Scientist: The target is an HPr-rel-A system PqqD family peptide chaperone from unclassified Roseateles, possibly just one domain of it: MSSRWLPSGIAQIRRYWDGDIGGVVFDQASGDTHFLDALAFELLELADSQPLEVEPLSRLLFDDAPSLQDGEAEFRVHSALRHLQALGLLHEQLS

The starting nanobody, numbered sequentially along its chain, is: EVQLVESGGGLVQAGGSLRLSCVASGIGYRLLAMAWYRQPPGNERDWVATIRLGGTNYADSVKGRFTVSRDNAKNTLYLQMNSLEPEDTATYYCWDLLREIWGQGTLVTVSS

A model of the two together, with the target as the first chain:
């Protein structure tokens, strides 16, 4: 059993800062502005194309990263997804 | 150890072209958000171009002359540099935005 992470479908405007390590999202319904680091921003963009799952994504992005300890990659991906959910940009759907 | 290794630098005459490569080592390595930076002699490292899922962006000084691309089957990031000018002389670095790792750099010298 795994969870899937999906866009909330809110009206938003996204801007990635060139040469920066992140971007901003304007939530047009609430008027809120959110700063996202590069990982969170790319996960939000990827979620538009496909449901996200922590473990496959962690392996895809970090399986060959030499500086990461056991579980660290999954923690980073999961933390970014939870942050996006807390902002109302994604939601977790249990299957 | 996973590394980014740039190559393709060298000496080229003004108006010429050069293609840089940045090869990522490691099975399963994906190049989702990558950038090129350059460091002119005696100066700070400057952003050149970024490639992401949402598209590409370029510094104003290189727009229309440089093109960033990637081939994930080969774990390789490219920078095609056309209409080179002496001001493009620098050490060029690739940067993985998600993993926060730098390449070692490749020197490009553009002569008049």
């Amino acid at each position: 059993m795994s969870s899937r992470w999906l866009p909330s479908g809110i009206a938003q405007i996204r801007r990635y800062w060139d040469g920066d390590i992140g971007g901003v999202v304007f939530d047009q319904a609430s008027g809120d502005t959110h700063f996202l680091d590069a990982l969170a921003f790319e996960l939000l963009e990827l979620a538009d194309s496909q449901p996200l799952e922590v473990e496959p994504l962690s392996r895809l992005l970090f399986d060959d990263a030499p500086s990461l300890q056991d579980g660290e990659a999954e923690f980073r991906v999961h933390s970014a997804l939870r942050h996006l959910q807390a902002l109302g940009l994604l939601h977790e759907q249990l299957s | 150890e996973v590394q980014l290794v740039e190559s393709g630098g060298g000496l080229v005459q003004a108006g010429g072209s050069l293609r840089l490569s940045c090869v990522a080592s490691g099975i399963g390595y994906r190049l989702l958000a990558m950038a090129w930076y350059r460091q002119p002699p005696g100066n700070e490292r400057d952003w050149v171009a970024t490639i992401r899922l949402g598209g590409t962006n370029y510094a104003d000084s290189v727009k229309g002359r440089f093109t960033v691309s990637r081939d994930n089957a080969k774990n390789t990031l490219y920078l095609q540099m056309n209409s080179l000018e002496p001001e493009d002389t620098a050490t060029y670095y690739c940067w993985d935005l998600l993993r926060e790792i730098w390449g070692q750099g490749t020197l490009v010298t553009v002569s008049s």

What does the site look like?

Colleague: The target offers a helical surface with hydrophobic A38, L39, L46, L60, L61 and F62 alongside polar E42, E45 and S49. Nearby, strand residue Y16 leads into a loop running through W17, D18, G19 and D20. All structures and outcomes here are computed rather than measured, with each effect judged by comparing predicted interfaces. Each mutant is set against the template, the best design so far, and replaces it only after a predicted gain.

Scientist: What does L32P do in the nanobody's CDR1?

Colleague: It is expected to hurt. Neither the starting design nor the mutant docks convincingly, so contacts offer no explanation. Proline restricts the backbone and removes an amide hydrogen, which may not suit this loop.

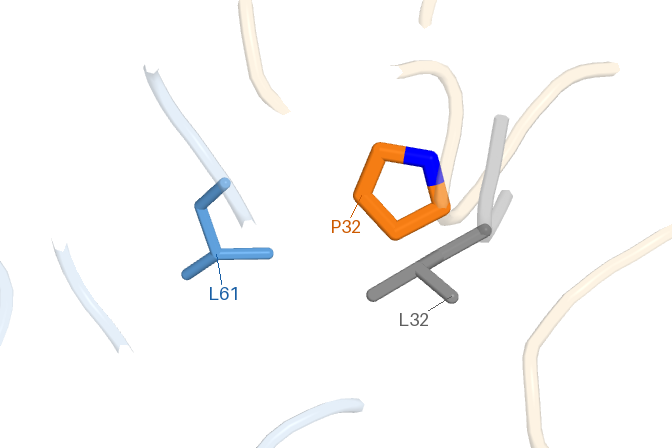
L32P near target L61, with the old side chain in gray, the new one in orange and target residues in blue. These views use one predicted model apiece and draw its polar contacts as dashes; the text follows the consensus of the predictions, so the two can differ.

Scientist: And N57W, in CDR2?

Colleague: That is a predicted loss. A small polar side chain becomes a bulky aromatic one, but the binding mode stays uncertain, leaving the cause unclear.

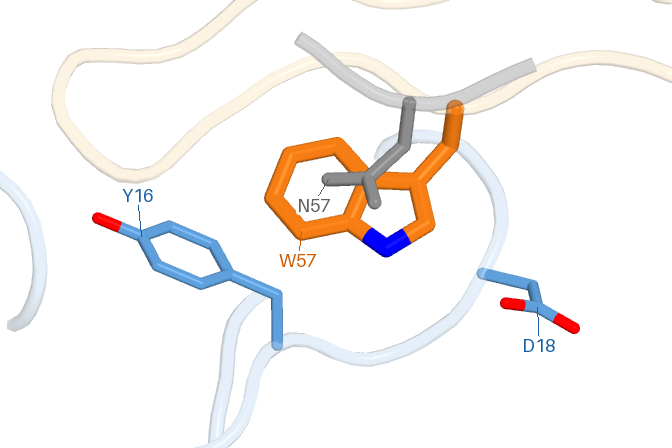
N57W with target Y16 and D18.

Scientist: What about reversing a CDR3 charge with R99E?

Colleague: The reversal is expected to hurt. The target is rich in acidic residues, so another negative charge could be unwelcome, though there is no reliable pose to confirm that.

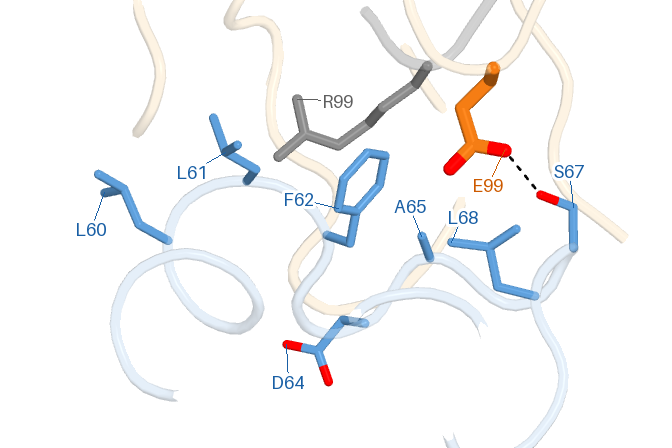
R99E with target L60, L61, F62 and D64.

Scientist: How does G26L+L32G+L98V fare?

Colleague: It gives a predicted loss. The edits move a glycine within CDR1 and shorten a CDR3 side chain. With the docking still unresolved, none can be singled out.

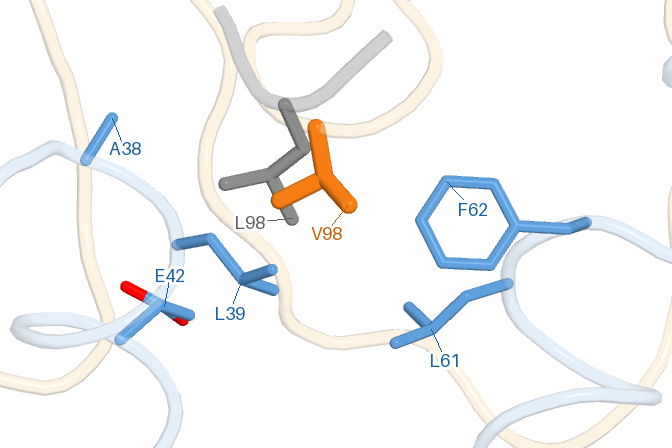
L98V with target A38, L39, E42, L61 and F62.

Scientist: And A33V+L53R?

Colleague: Together they are expected to hurt. They add bulk to CDR1 and positive charge to CDR2, with no dependable contacts to tell us why that matters. The starting design remains the template.

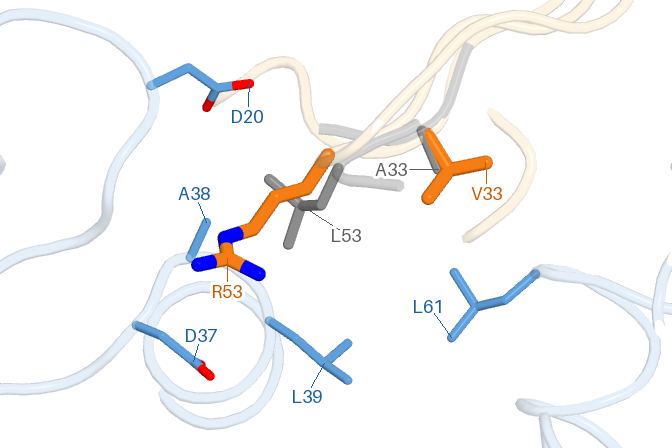
L53R+A33V with target D20, A38, L39 and L61, the old binder laid onto the new pose.

Scientist: What happens with L98I?

Colleague: It brings a predicted gain and becomes the template. A credible pose appears, with the nanobody's I98 resting against target A38, L39, E42 and F62. Isoleucine is as large as leucine but branches closer to the backbone, so shape probably matters on this mostly hydrophobic patch.

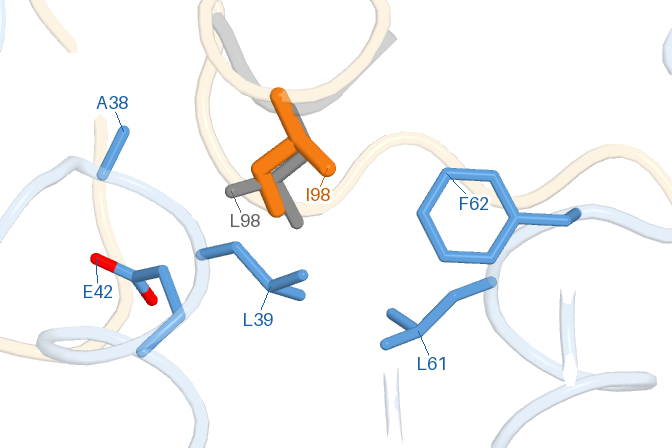
L98I with target A38, L39, E42, L61 and F62.

Scientist: Back in CDR1, what about R30L?

Colleague: That is expected to help, and it is carried forward. Both side chains touch target L60, but leucine is plausibly the better partner, offering a hydrophobic surface without a charge to accommodate. Over in CDR2, the nanobody's R52 also gains hydrogen bonds to the backbone of target W17 and G19.

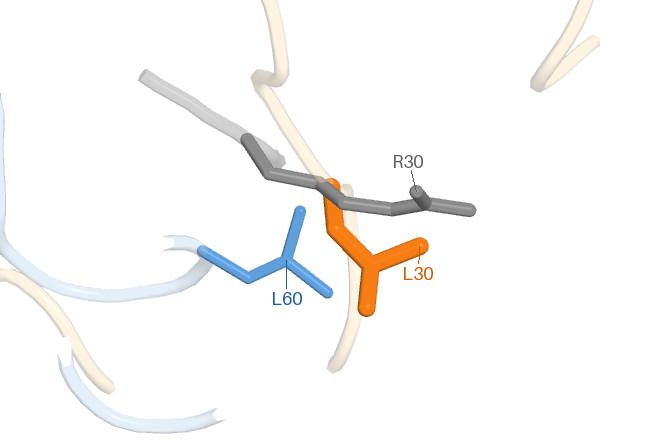
R30L with target L60.

Scientist: And Y29I+R52F+L53H?

Colleague: The combination is a predicted gain and joins the template. I29 grazes target L60, where tyrosine makes no lasting contact. F52 gives up arginine's hydrogen bonds to the backbone of target W17, G19 and I21, but keeps Y16 and adds G22 and E42. H53 retains leucine's backbone bond to target E42 and its contact with E45 and L46, while its polar ring bonds to S49.

Elsewhere, the nanobody's L30 forms a backbone-to-backbone bond with target L60 and reaches L61, and the backbone of its A33 bonds to target E42, which I98 no longer touches. The credit belongs to the edits as a group.

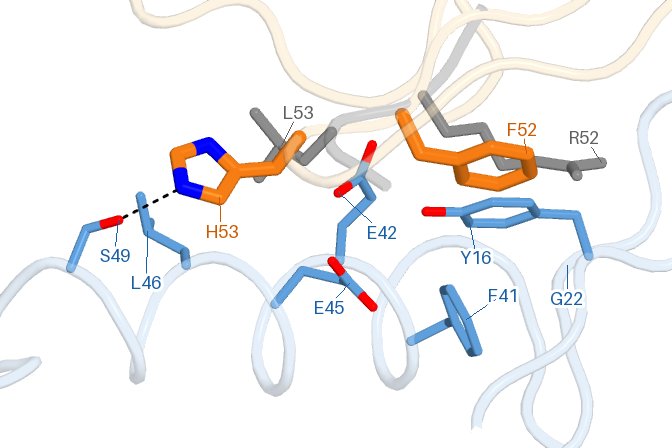
R52F+L53H with target Y16, G22, E42, E45, L46 and S49.

Scientist: What does T50N do in CDR2?

Colleague: It is predicted to make little difference, so T50 stays. Threonine hydrogen-bonds to the backbone of target G19, and asparagine bonds there and at W17. The nanobody's N57 also gains a bond to the backbone of target Y16. Extra hydrogen bonds need not pay off, perhaps because they displace similar bonds to water.

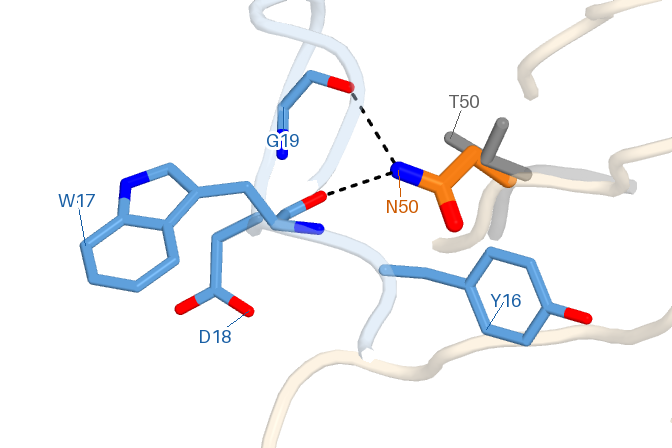
T50N with target Y16, W17, D18 and G19.

Scientist: How about L32Q?

Colleague: The predicted loss is large. In the template, L32 lies against target E42 and L61, whereas the glutamine mutant has no trustworthy pose. A polar amide is probably a poor substitute for a leucine nestled beside another leucine.

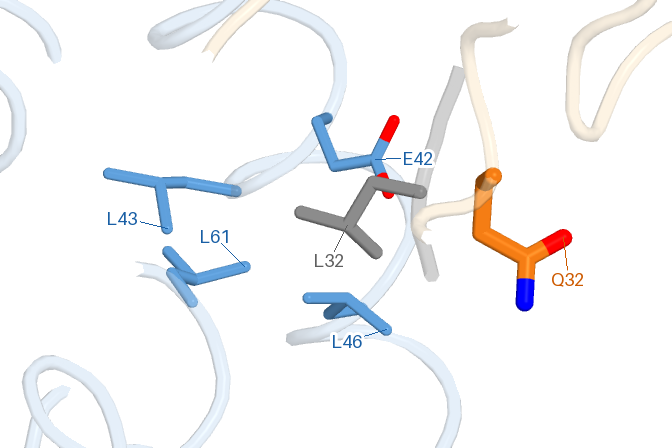
L32Q with target E42, L43, L46 and L61.

Scientist: And L32I+G55L?

Colleague: That pair is expected to hurt badly. The template's L32 touches target E42 and L61, and its G55 backbone bonds to target Y16, but the mutant's placement becomes uncertain. Isoleucine may fit poorly, or the CDR2 turn may need glycine's flexibility. This mutant cannot separate the two.

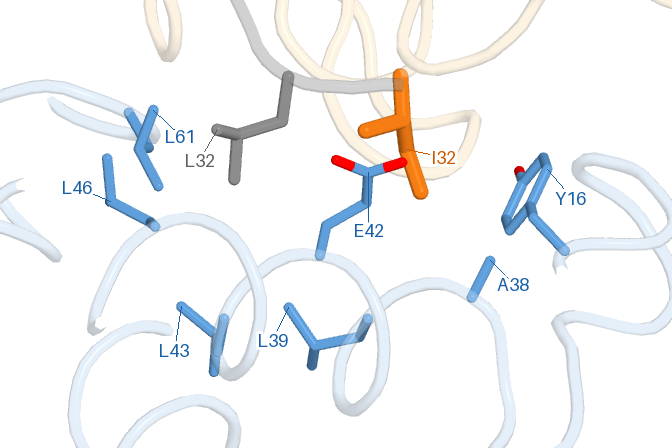
L32I with target Y16, E42, L46 and L61.

Scientist: What comes of F52N?

Colleague: A predicted loss. Asparagine still touches target Y16 and E42 but misses G22. The nanobody's H53 loses target L46 and its bond to S49, and G54 loses its backbone bond to target Y16. New contacts from the nanobody's T50, H53 and N57 do not compensate. The phenyl ring seems to help position the rest of CDR2.

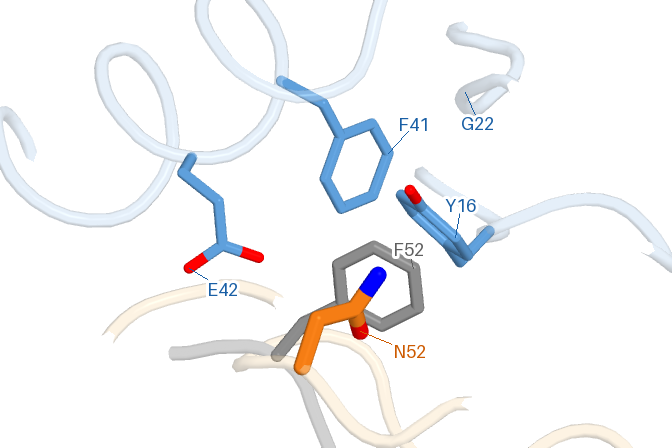
F52N with target Y16, G22, F41 and E42.

Scientist: And I29V+G55S?

Colleague: It is expected to hurt a great deal, and no convincing pose remains. The template's I29 only brushes target L60, while its G55 backbone bonds to target Y16. Both mutants that replace G55 fare very poorly, which suggests the turn needs glycine, although each carries a second edit.

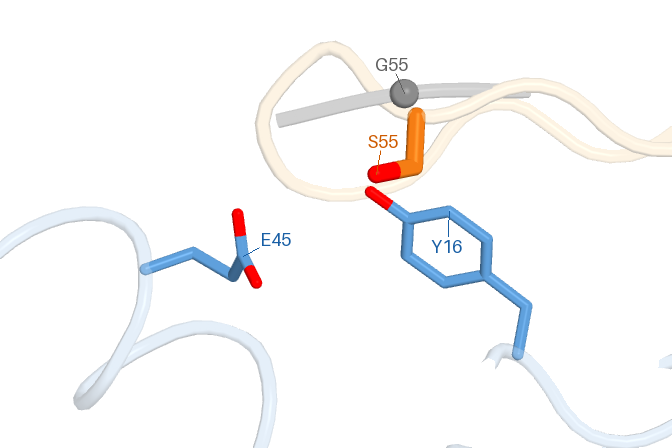
G55S with target Y16 and E45, the mutant laid onto the template's pose.

Scientist: What about T50Q?

Colleague: The prediction is essentially unchanged, and the template stands. Glutamine bonds to the backbone of target W17 in place of G19, and the backbone of the nanobody's H53 gains a bond to target E45. Threonine, asparagine and glutamine each find a partner on this target loop, which may explain the tolerance.

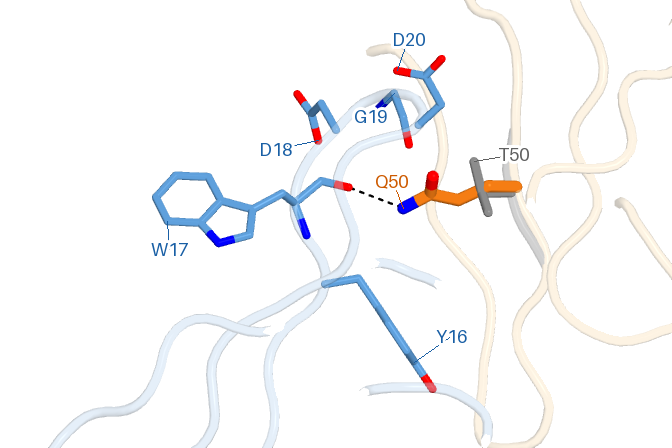
T50Q with the target stretch from Y16 to D20.

Scientist: How does L30I+F52I+T56W turn out?

Colleague: It is a large predicted loss. I30 keeps leucine's contacts with target L60 and L61. I52 retains target Y16 and E42 but trades G22 for F41, and W56 finds no stable partner, where threonine skims target Y16. The nanobody's H53 loses its bond to target S49, and G54 and G55 lose theirs to target Y16, despite added contacts from its L32, T50 and I98. A displaced CDR2 is a plausible cause, but no single edit can be blamed.

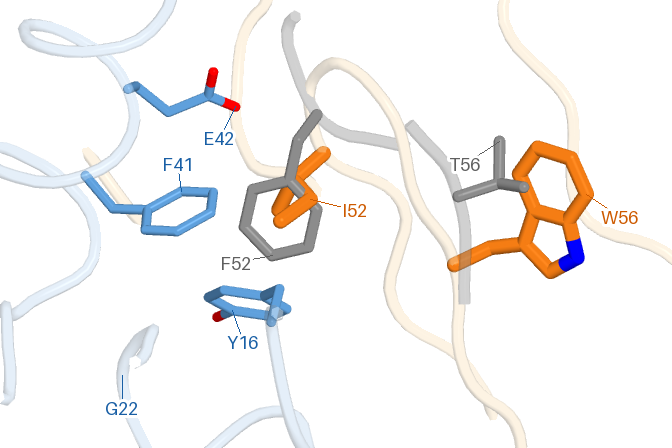
F52I+T56W with target Y16, G22, F41 and E42.

Scientist: And R99K, which keeps the charge?

Colleague: It is expected to hurt. Arginine bonds to the backbone of target L60 and L61 and leans against L61, while lysine keeps only the bond to L61. The nanobody's L30 also loses its backbone bond to target L60 and its contact with L61. Charge alone seems insufficient, probably because arginine's broad guanidinium group can bridge neighboring carbonyls.

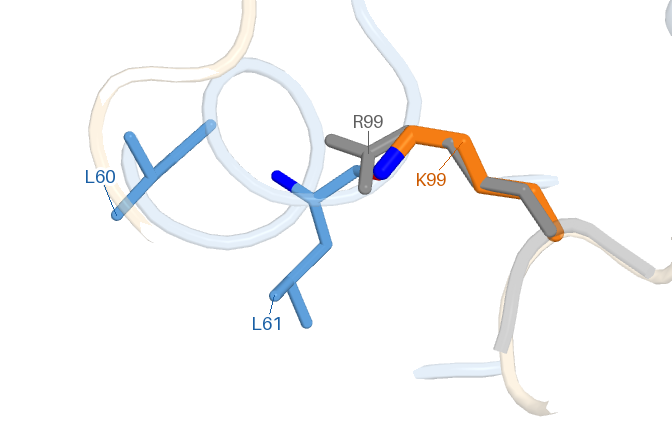
R99K with target L60 and L61.

Scientist: What does F52Q do?

Colleague: It gives a predicted loss. Glutamine keeps target Y16 but loses G22 and E42. As with asparagine, the nanobody's H53 parts from target L46 and S49, and G54 loses its bond to target Y16. Neither amide appears to support the loop as the ring does.

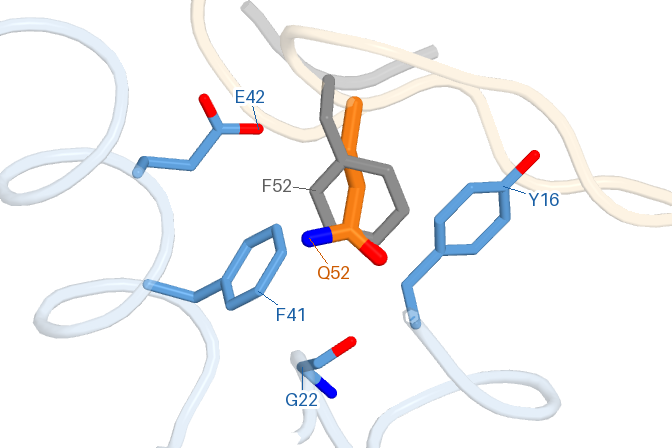
F52Q with target Y16, G22, F41 and E42.

Scientist: And I27V+L97S?

Colleague: This pair is expected to help and becomes the template. CDR1 position 27 has no persistent target contact with either residue. In CDR3, L97 touches target D20 and A38, whereas S97 gives up A38 and hydrogen-bonds to both the side chain and backbone of D20. The nanobody's W95 gains contact with D20 too. A small hydroxyl plausibly suits that aspartate better than leucine does, though I27V could also contribute.

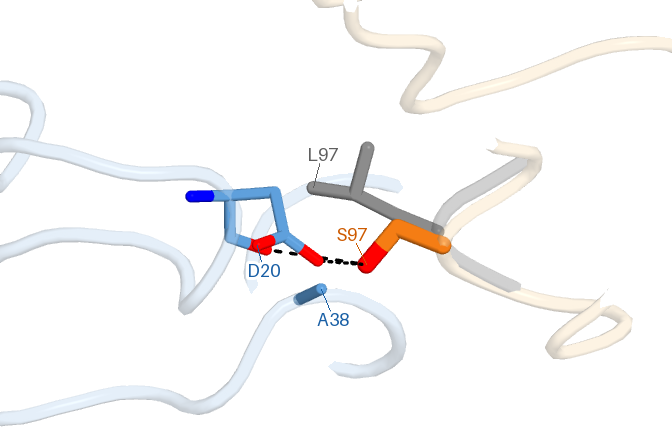
L97S with target D20 and A38.

Scientist: Which design is best overall?

Colleague: The one carrying I27V+Y29I+R30L+R52F+L53H+L97S+L98I. It is a large predicted gain over the start, with a confidently modelled interface.

Its sequence is: EVQLVESGGGLVQAGGSLRLSCVASGVGILLLAMAWYRQPPGNERDWVATIFHGGTNYADSVKGRFTVSRDNAKNTLYLQMNSLEPEDTATYYCWDSIREIWGQGTLVTVSS

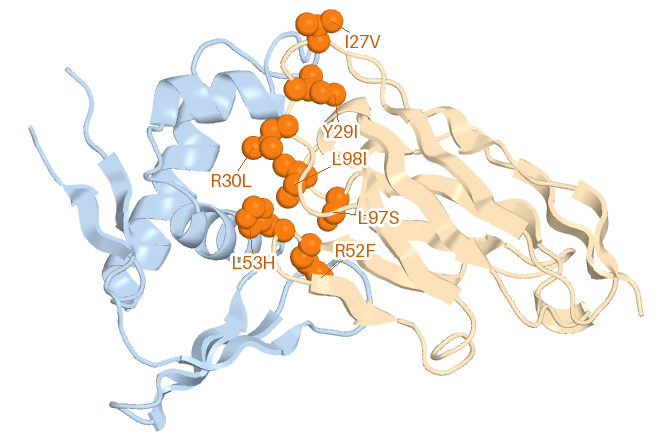
The whole final complex, with the target in pale blue, the nanobody in pale orange and side chains that differ from the start as orange spheres.

Scientist: So what does this target want from a binder?

Colleague: On the helical surface, the predictions favor well-shaped hydrophobic side chains: the nanobody's L30 against target L60 and L61, L32 against E42 and L61, and I98 against A38, L39 and F62. They also favor arginine at nanobody position 99, bonding to the backbone of target L60 and L61.

In CDR2, they favor phenylalanine at 52, between target Y16 and E42, with H53 reaching target S49 and the backbones of G54 and G55 bonding to target Y16. Target D20 appears to suit hydrogen-bond donors, supplied by the nanobody's S97, W95 and framework Y37. Nanobody position 50 accepts any of the polar side chains tried.

The predictions argue against proline or glutamine at nanobody position 32, amides at 52, and lysine or glutamate at 99. Replacing G55 looks risky too, though that evidence comes only from combined edits.